# A minibinder against a response regulatory domain-containing protein

Here is our target, a response regulatory domain-containing protein: MPKILLVGQDVRLLGTRAAVLRKTRAQVNYCLGSQAVGRVKSERPDLVVLCHSLLEGEAESIADDIRKCCKTTKVLMVLSEAGTEFPLQDGKFDAICLSRPDRLIACAKGLLGGPLPHCVQGMKGNGEATLAP

And here is the starting binder, 90 residues long: GKSKARKRLKKIIPRYFDRLYNRIYVLDEDPSEADKAYRELMSGGNYEEAMKKLRKLIESLDSSRFSKRFRKFLRKLKKALEEEHEKGLI

Backbone model:
Amino acid sequence: MPKILLVGQDVRLLGTRAAVLRKTRAQVNYCLGSQAVGRVKSERPDLVVLCHSLLEGEAESIADDIRKCCKTTKVLMVLSEAGTEFPLQDGKFDAICLSRPDRLIACAKGLLGGPLPHCVQGMKGNGEATLAP
Amino acid sequence: GKSKARKRLKKIIPRYFDRLYNRIYVLDEDPSEADKAYRELMSGGNYEEAMKKLRKLIESLDSSRFSKRFRKFLRKLKKALEEEHEKGLI
């Protein structure tokens, strides 16, 4: 069973977003930004979802720390439907998606149990043929 | 003035609507009226029209077993919007 750790600053939003992510049948826990790295070390989640409610630079800092302590954990950054208040640094996250639940679910599923490694290999080379329905 | 208040509004409204969209999704409901209300509020449009659209959403969910929790949430959203309206922000 996949494990997701959802991270943000807005507890009520975390609760409702966790309910959305549980539709992937993953085990979903959530925490505040300050707790994220400690929770990753102890829980070893397959996916960390970072919310736009995190402070400026906080998501990138958490992503950097995760990569240092748990290289197998995927990191997803979620943007507000209103867009981001600040530019995000490229290459910090395995994916970025909008906060709408259908977009979030699709992206989370792709990172957790996505297509075989050749879909990833297609990104490295030329992947348009591997994205057919 | 108004630019500082508008900046704060752009933080508050999306946060409430993210929660609203999550609940609509969990309840397997249509987000169309929420989309219309969000567009009205974020574009600086008509507060009364946005509230009209939110009321239509409530009516569409009234027969759901989750309507009490959703109504409670919508009541809080209405209160937050009314406070911003009183301040002249929307």
């Amino acid at each position: 069973m996949p494990k997701i750790l959802l991270v943000g600053q807005d507890v009520r939003l975390l609760g409702t977003r966790a309910a959305v992510l549980r539709k992937t049948r993953a085990q979903v826990n959530y925490c505040l930004g300050s707790q994220a790295v400690g929770r990753v070390k102890s829980e070893r989640p397959d996916l960390v979802v970072l919310c736009h409610s995190l402070l400026e630079g906080e998501a990138e800092s958490i992503a950097d720390d995760i990569r240092k302590c748990c290289k197998t954990t995927k990191v997803l950054m979620v943007l507000s439907e209103a867009g981001t208040e600040f530019p995000l640094q490229d290459g910090k996250f395995d994916a970025i998606c909008l906060s709408r639940p259908d977009r979030l679910i699709a992206c989370a599923k792709g990172l957790l149990g996505g297509p075989l490694p050749h879909c990833v290999q297609g990104m490295k080379g030329n992947g348009e043929a591997t994205l057919a329905p | 003035g108004k630019s500082k208040a508008r900046k704060r509004l752009k933080k508050i409204i999306p946060r409430y609507f993210d929660r609203l969209y999550n609940r609509i999704y969990v309840l397997d409901e249509d987000p169309s009226e929420a989309d219309k209300a969000y567009r009205e509020l974020m574009s600086g449009g008509n507060y009364e029209e946005a509230m009209k659209k939110l009321r239509k959403l409530i009516e569409s969910l009234d027969s759901s077993r989750f309507s009490k929790r959703f109504r409670k949430f919508l009541r809080k959203l209405k209160k937050a919007l009314e406070e911003e309206h009183e301040k002249g922000l929307i």

The target's site includes a helical stretch from Arg12 to Lys23, with Leu13, Thr16, Ala19 and Val20 exposed. Nearby lie Pro101, Ile105 and loops carrying Asp10, Ser80 to Ala82, Ser99 and Arg100. The binder meets this surface mainly through helix 1.

Every structure and outcome here is a computer prediction, untested by experiment. Each design changes the template, meaning the best design so far, and is compared with it.

## Helix 1 and the edge of helix 2

We begin with V26W and P31D, which together are predicted to hurt binding. The binder's Val26 rests on target Ala19 and Val20, whereas tryptophan finds no steady contact, perhaps because it is too large. Asp31, in helix 2, gains a salt bridge to target Arg100, but the binder's Tyr25 loses target Val20.

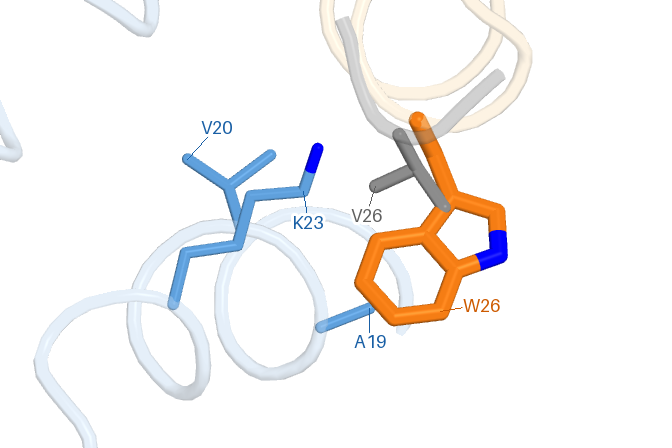
V26W beside target Ala19, Val20 and Lys23, with the old side chain gray, the new one orange and the target blue. Throughout, dashed lines are the polar contacts of just the one model drawn; only those that persist from model to model count as bonds in the text.

Given N22M and R23T, the design is expected to fall far short of the template. The binder's Asn22 hydrogen-bonds to target Thr16 and lies against Val20, and its Arg23 also leans on Thr16. Methionine cannot replace that polar bond, a possible cause, although the model gives no reliable pose to inspect.

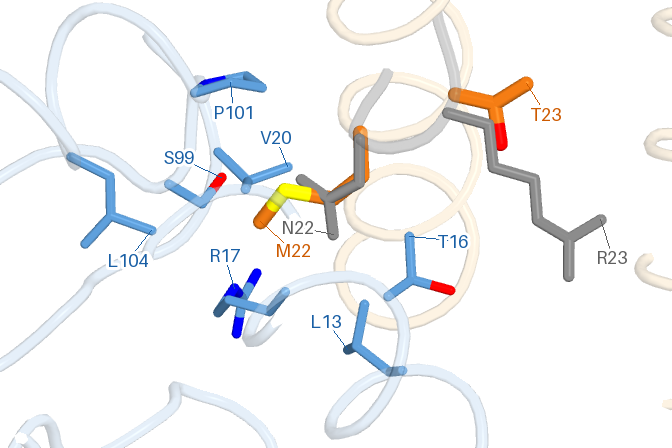
N22M and R23T near target Thr16, Arg17 and Val20.

So here's the story with P31E and D35Q: predicted binding is about the same. In helix 2, Glu31 picks up a salt bridge to target Arg100 as position 35 gives one up, so the two may cancel. The binder's Arg19 also pairs with target Asp10. We keep the template.

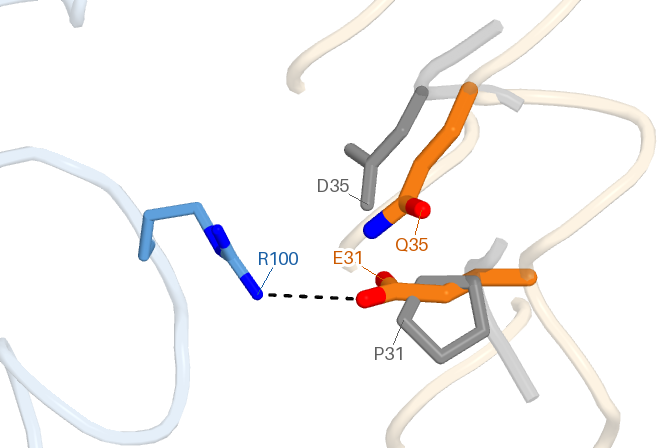
P31E and D35Q around target Arg100.

Were the binder to take on Y25R and Y38S, the predicted result would be a large loss of binding. Its Tyr25 covers target Val20, Lys23, Pro101 and Ile105, while its Tyr38 only grazes Glu81 and Ala82. No dependable pose emerges, but arginine seems ill suited to a greasy patch bordered by lysine.

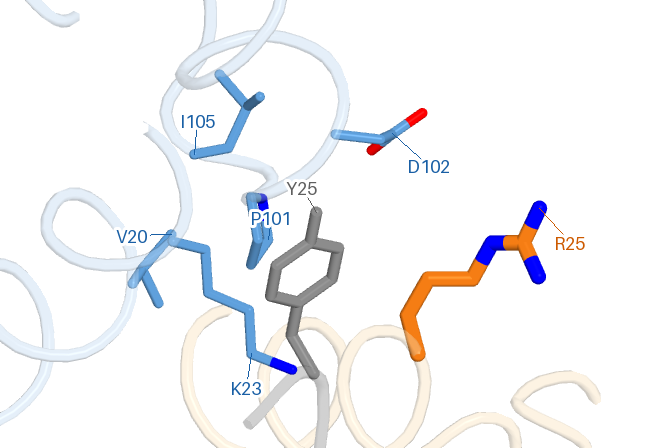
Y25R, laid onto the earlier design's pose, near target Val20, Lys23, Pro101 and Ile105.

If N22Y is made, binding is likely to be far poorer. This change comes alone, so position 22 itself matters. The model cannot place the binder with confidence; presumably a large ring does not fit where asparagine nestles against target Thr16 and Val20.

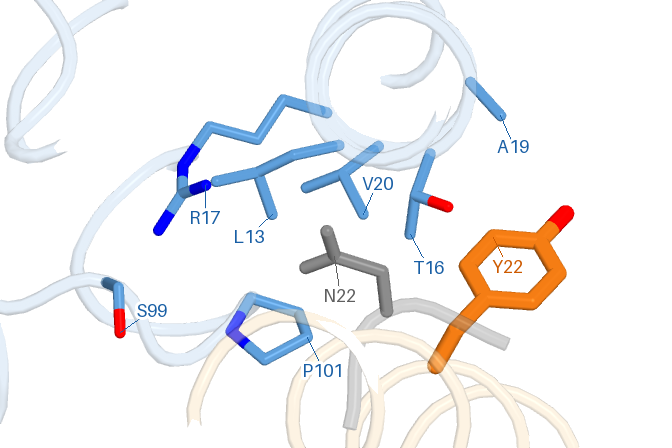
N22Y near target Thr16, Arg17 and Val20.

The verdict on R15H with V26Y: a large predicted setback. The binder's His15 hydrogen-bonds to target Asp10, which arginine only brushed. Its Tyr26 keeps target Ala19 and makes a backbone hydrogen bond to Lys23, but loses Val20. Bulk at 26 is again a suspect, though we cannot separate the changes.

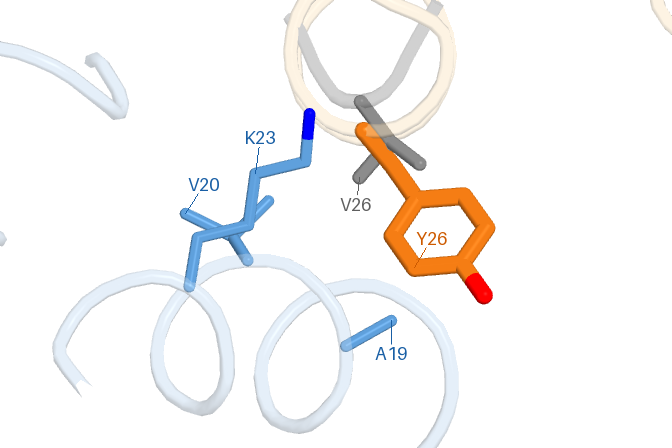
V26Y beside target Ala19, Val20 and Lys23.

## Along helix 1 and across to helix 4

The P14A and R23E changes are predicted to help binding. Contacts don't explain it well: Ala14 only skims target Ser80 and Ala82, and Glu23 loosens the hold on target Thr16. The binder's Arg19 pairs with target Asp10, as it did earlier without benefit. Perhaps alanine steadies the helix, or glutamate suits the arginine-rich site. This becomes the template.

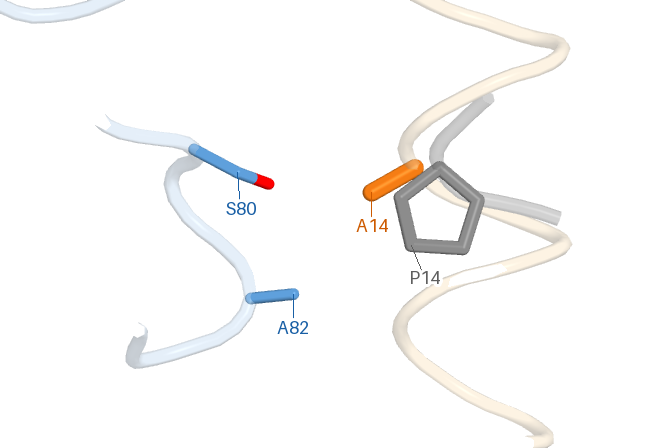
P14A beside target Ser80 and Ala82.

With R19K and Y25D, we expect the design to fall short of the template. Lys19 keeps target Asp10 and Leu13 but lets go of Arg12. Asp25 forms a salt bridge to target Lys23 yet loses Ile105, and the binder's Val26 slips off Val20. A charge pair may be poor compensation for that nonpolar cover.

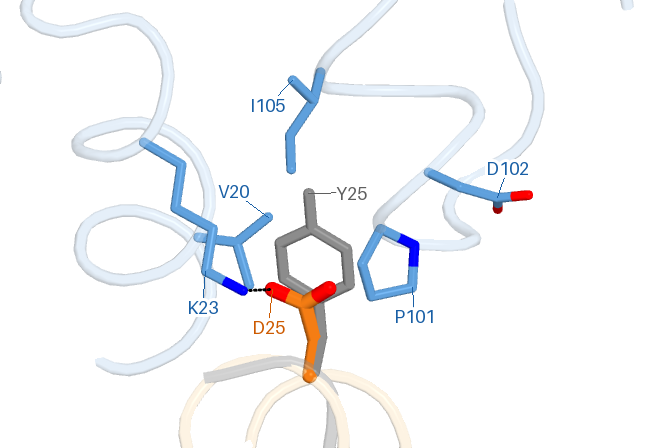
Y25D among target Val20, Lys23, Pro101 and Ile105.

Here's how D18E with N22D comes out: in the model, it binds worse. Glu18 retains the salt bridge to target Arg17, but loses Leu13 and the hydrogen bond to Ser99. Asp22 keeps target Thr16 and adds its own bridge to Arg17. Crowding two acids around one arginine may cost more than it returns.

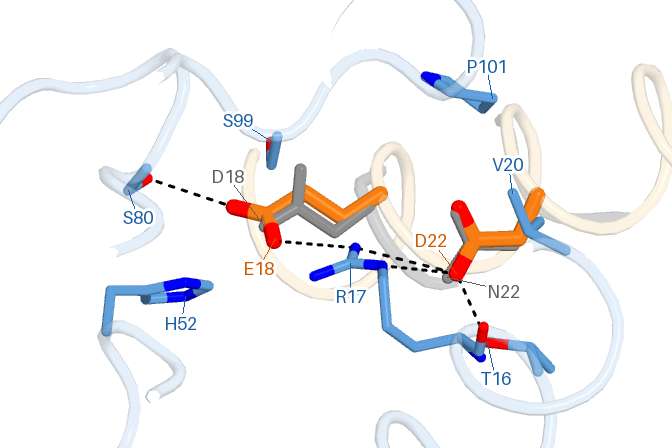
N22D and D18E near target Thr16, Arg17, His52 and Ser99.

Should the binder adopt R19F and K76E, the prediction is improved binding. Phe19 gives up target Asp10 and Arg12 but stays on Leu13, a natural partner for a nonpolar side chain. Glu76, in helix 4, just reaches target Arg12. Either change could help by removing positive charge near that arginine. Both enter the template.

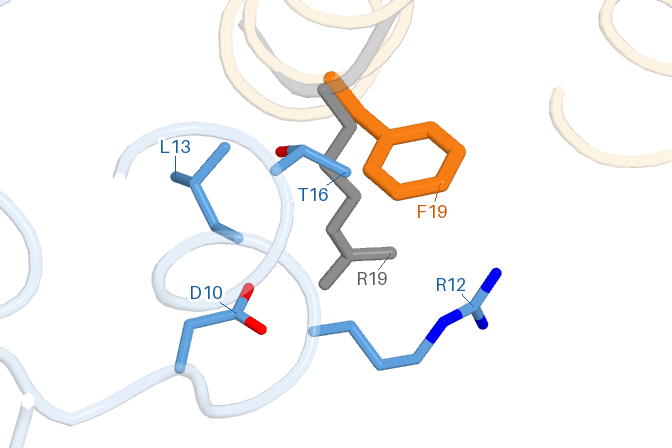
R19F near target Asp10, Arg12 and Leu13.

If we make F73V, binding is likely to be comparable. Neither side chain at this helix 4 position has steady contact with the target, which probably explains the indifference. The template stays.

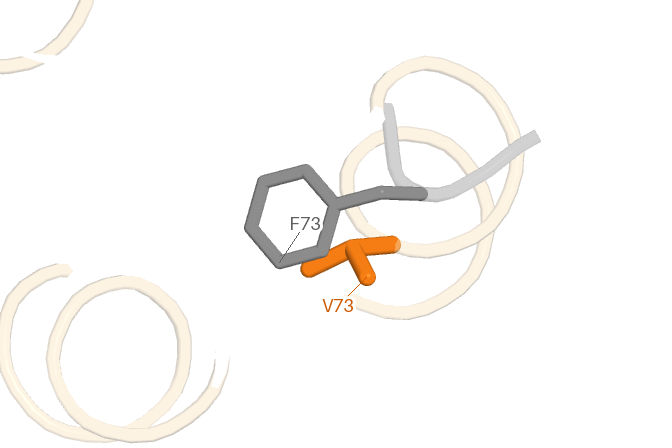
F73V, with no target residue close enough to draw.

## The middle of helix 1

In summary, D18A with N22M is a large predicted setback. The binder's Asp18 pairs with target Arg17 and hydrogen-bonds to His52 and Ser99, while its Asn22 bonds to Thr16. Neither replacement can do those jobs, which may be why no convincing pose appears.

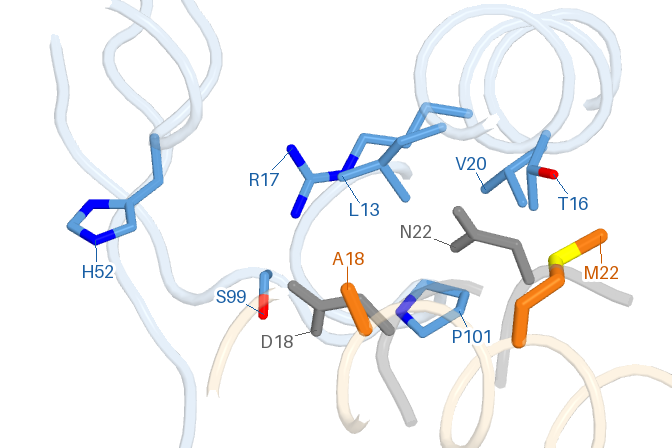
N22M and D18A near target Thr16, Arg17, His52 and Ser99.

The Y21H and E23L changes hurt predicted binding. The binder's Tyr21 lies across target Arg100 and Pro101; histidine keeps Pro101 but trades the packing on Arg100 for a hydrogen bond. Leu23 merely grazes target Thr16. The smaller ring or the lost negative charge could be responsible.

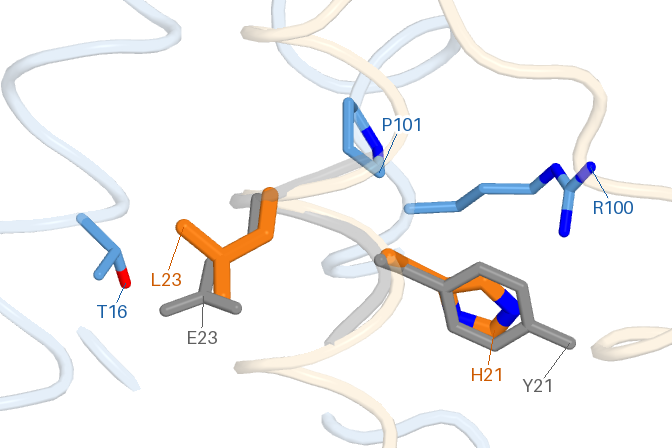
Y21H and E23L near target Thr16, Arg100 and Pro101.

Given Y21D and N22E, the design is expected to land well below the template. Asp21 touches target Pro101 but leaves Arg100. Glu22 keeps target Thr16 and Val20 and adds a salt bridge to Arg17. As with Asp22, that bridge comes in a weaker design, though losing the ring at 21 may contribute here.

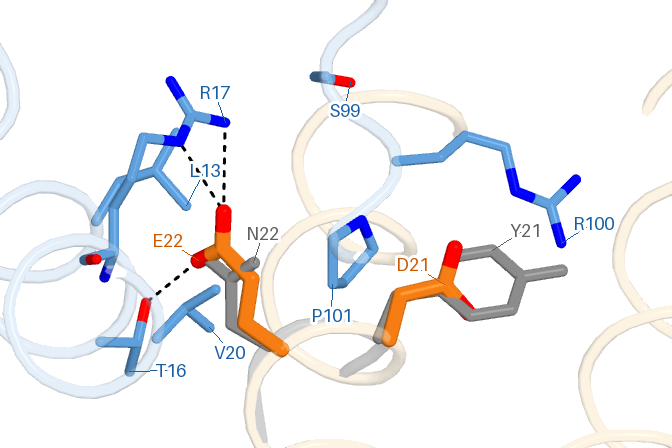
N22E and Y21D near target Thr16, Arg17, Arg100 and Pro101.

## The faces toward target Leu13 and Val20, and helix 4

Here's the story with F19V and E76Y: modelled binding is about the same. Val19 lies against target Arg12 as well as Leu13, while Tyr76 loses the light touch on Arg12, and the binder's Asp18 leaves Leu13. Small gains and losses may balance, and neither change is kept.

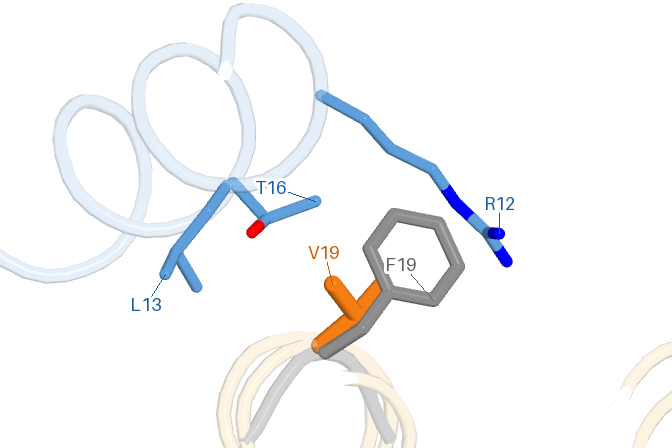
F19V beside target Arg12, Leu13 and Thr16.

Were we to introduce Y25L and D35N, we would expect a large loss of binding. Leu25 reaches the same target residues as tyrosine, though perhaps less snugly. Asn35 loses the salt bridge to target Arg100, this time with no acid at 31 to replace it. The binder's Val26 also loses its backbone hydrogen bond to target Lys23.

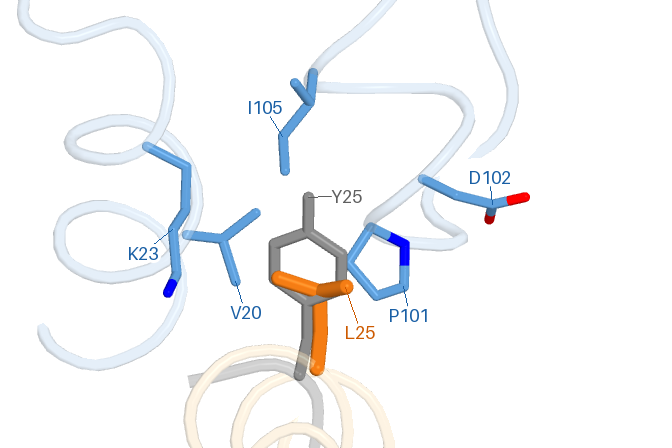
Y25L among target Val20, Lys23, Pro101 and Ile105.

If F19L is made, binding is likely to be better. Leucine packs against target Arg12 and Leu13, where phenylalanine met only Leu13, although the binder's Asp18 loses Leu13. Valine reached the same residues, alongside E76Y, without a gain, so leucine's length and shape may matter. Leu19 joins the template.

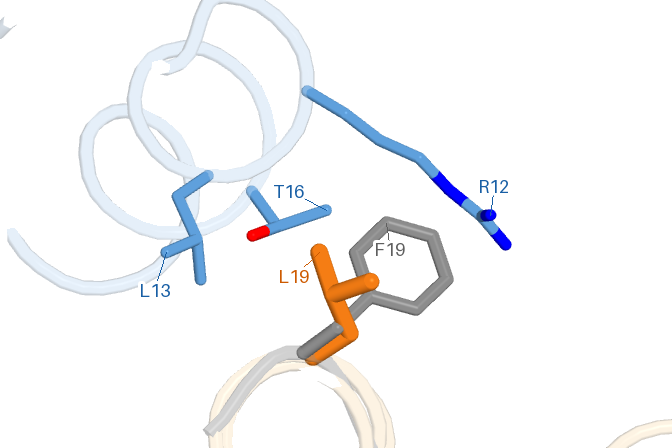
F19L beside target Arg12, Leu13 and Thr16.

The verdict on F70I: a neutral change, by prediction. This helix 4 position makes no lasting target contact either way, although the binder's Ala14 now settles against target Ala82. We keep Phe70.

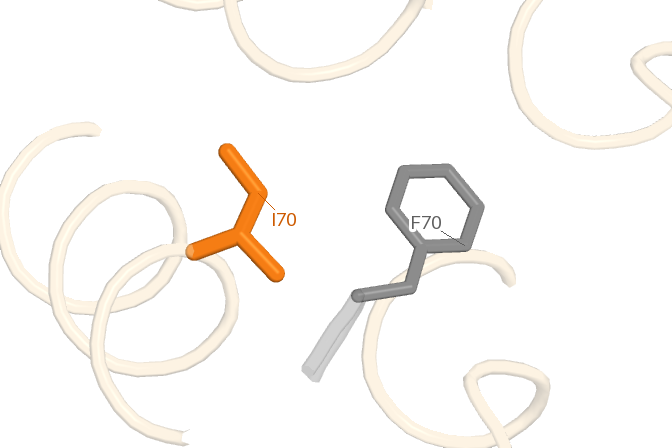
F70I, with the old binder laid onto the new pose and no target residue close enough to draw.

## What the target wants

The best design overall carries P14A, R19L, R23E and K76E. It is predicted to bind far better than the start, with a confidently modelled interface.

Its sequence is: GKSKARKRLKKIIARYFDLLYNEIYVLDEDPSEADKAYRELMSGGNYEEAMKKLRKLIESLDSSRFSKRFRKFLRELKKALEEEHEKGLI

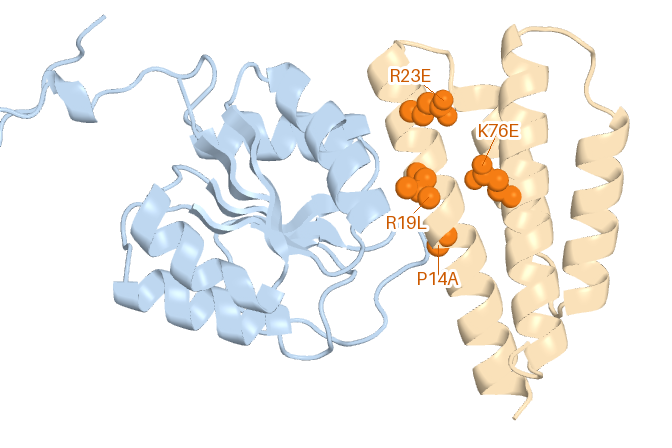
The final complex, with the target pale blue, the binder pale orange and side chains that differ from the start as orange spheres.

The predictions favor keeping the polar center of helix 1: Asp18 facing target Arg17 and Ser99, and a small, neutral Asn22 bonded to target Thr16. Around it they favor nonpolar packing, with Leu19 on target Arg12 and Leu13, Tyr21 on Arg100 and Pro101, Tyr25 across Val20, Lys23, Pro101 and Ile105, and compact Val26 on Ala19 and Val20.

At the rim, they favor complementary charges: the binder's Arg15, Asp35 and Glu76 pair with target Asp10, Arg100 and Arg12, respectively. The binder's Met42 also rests on target Ala82. Ala14 and Glu23 are favored as a pair, for reasons less clear.

They argue against bulk at binder position 22, and, less certainly because the changes came in pairs, against acids there, large rings at 26 and replacing either interface tyrosine. An added salt bridge is no guarantee of better predicted binding.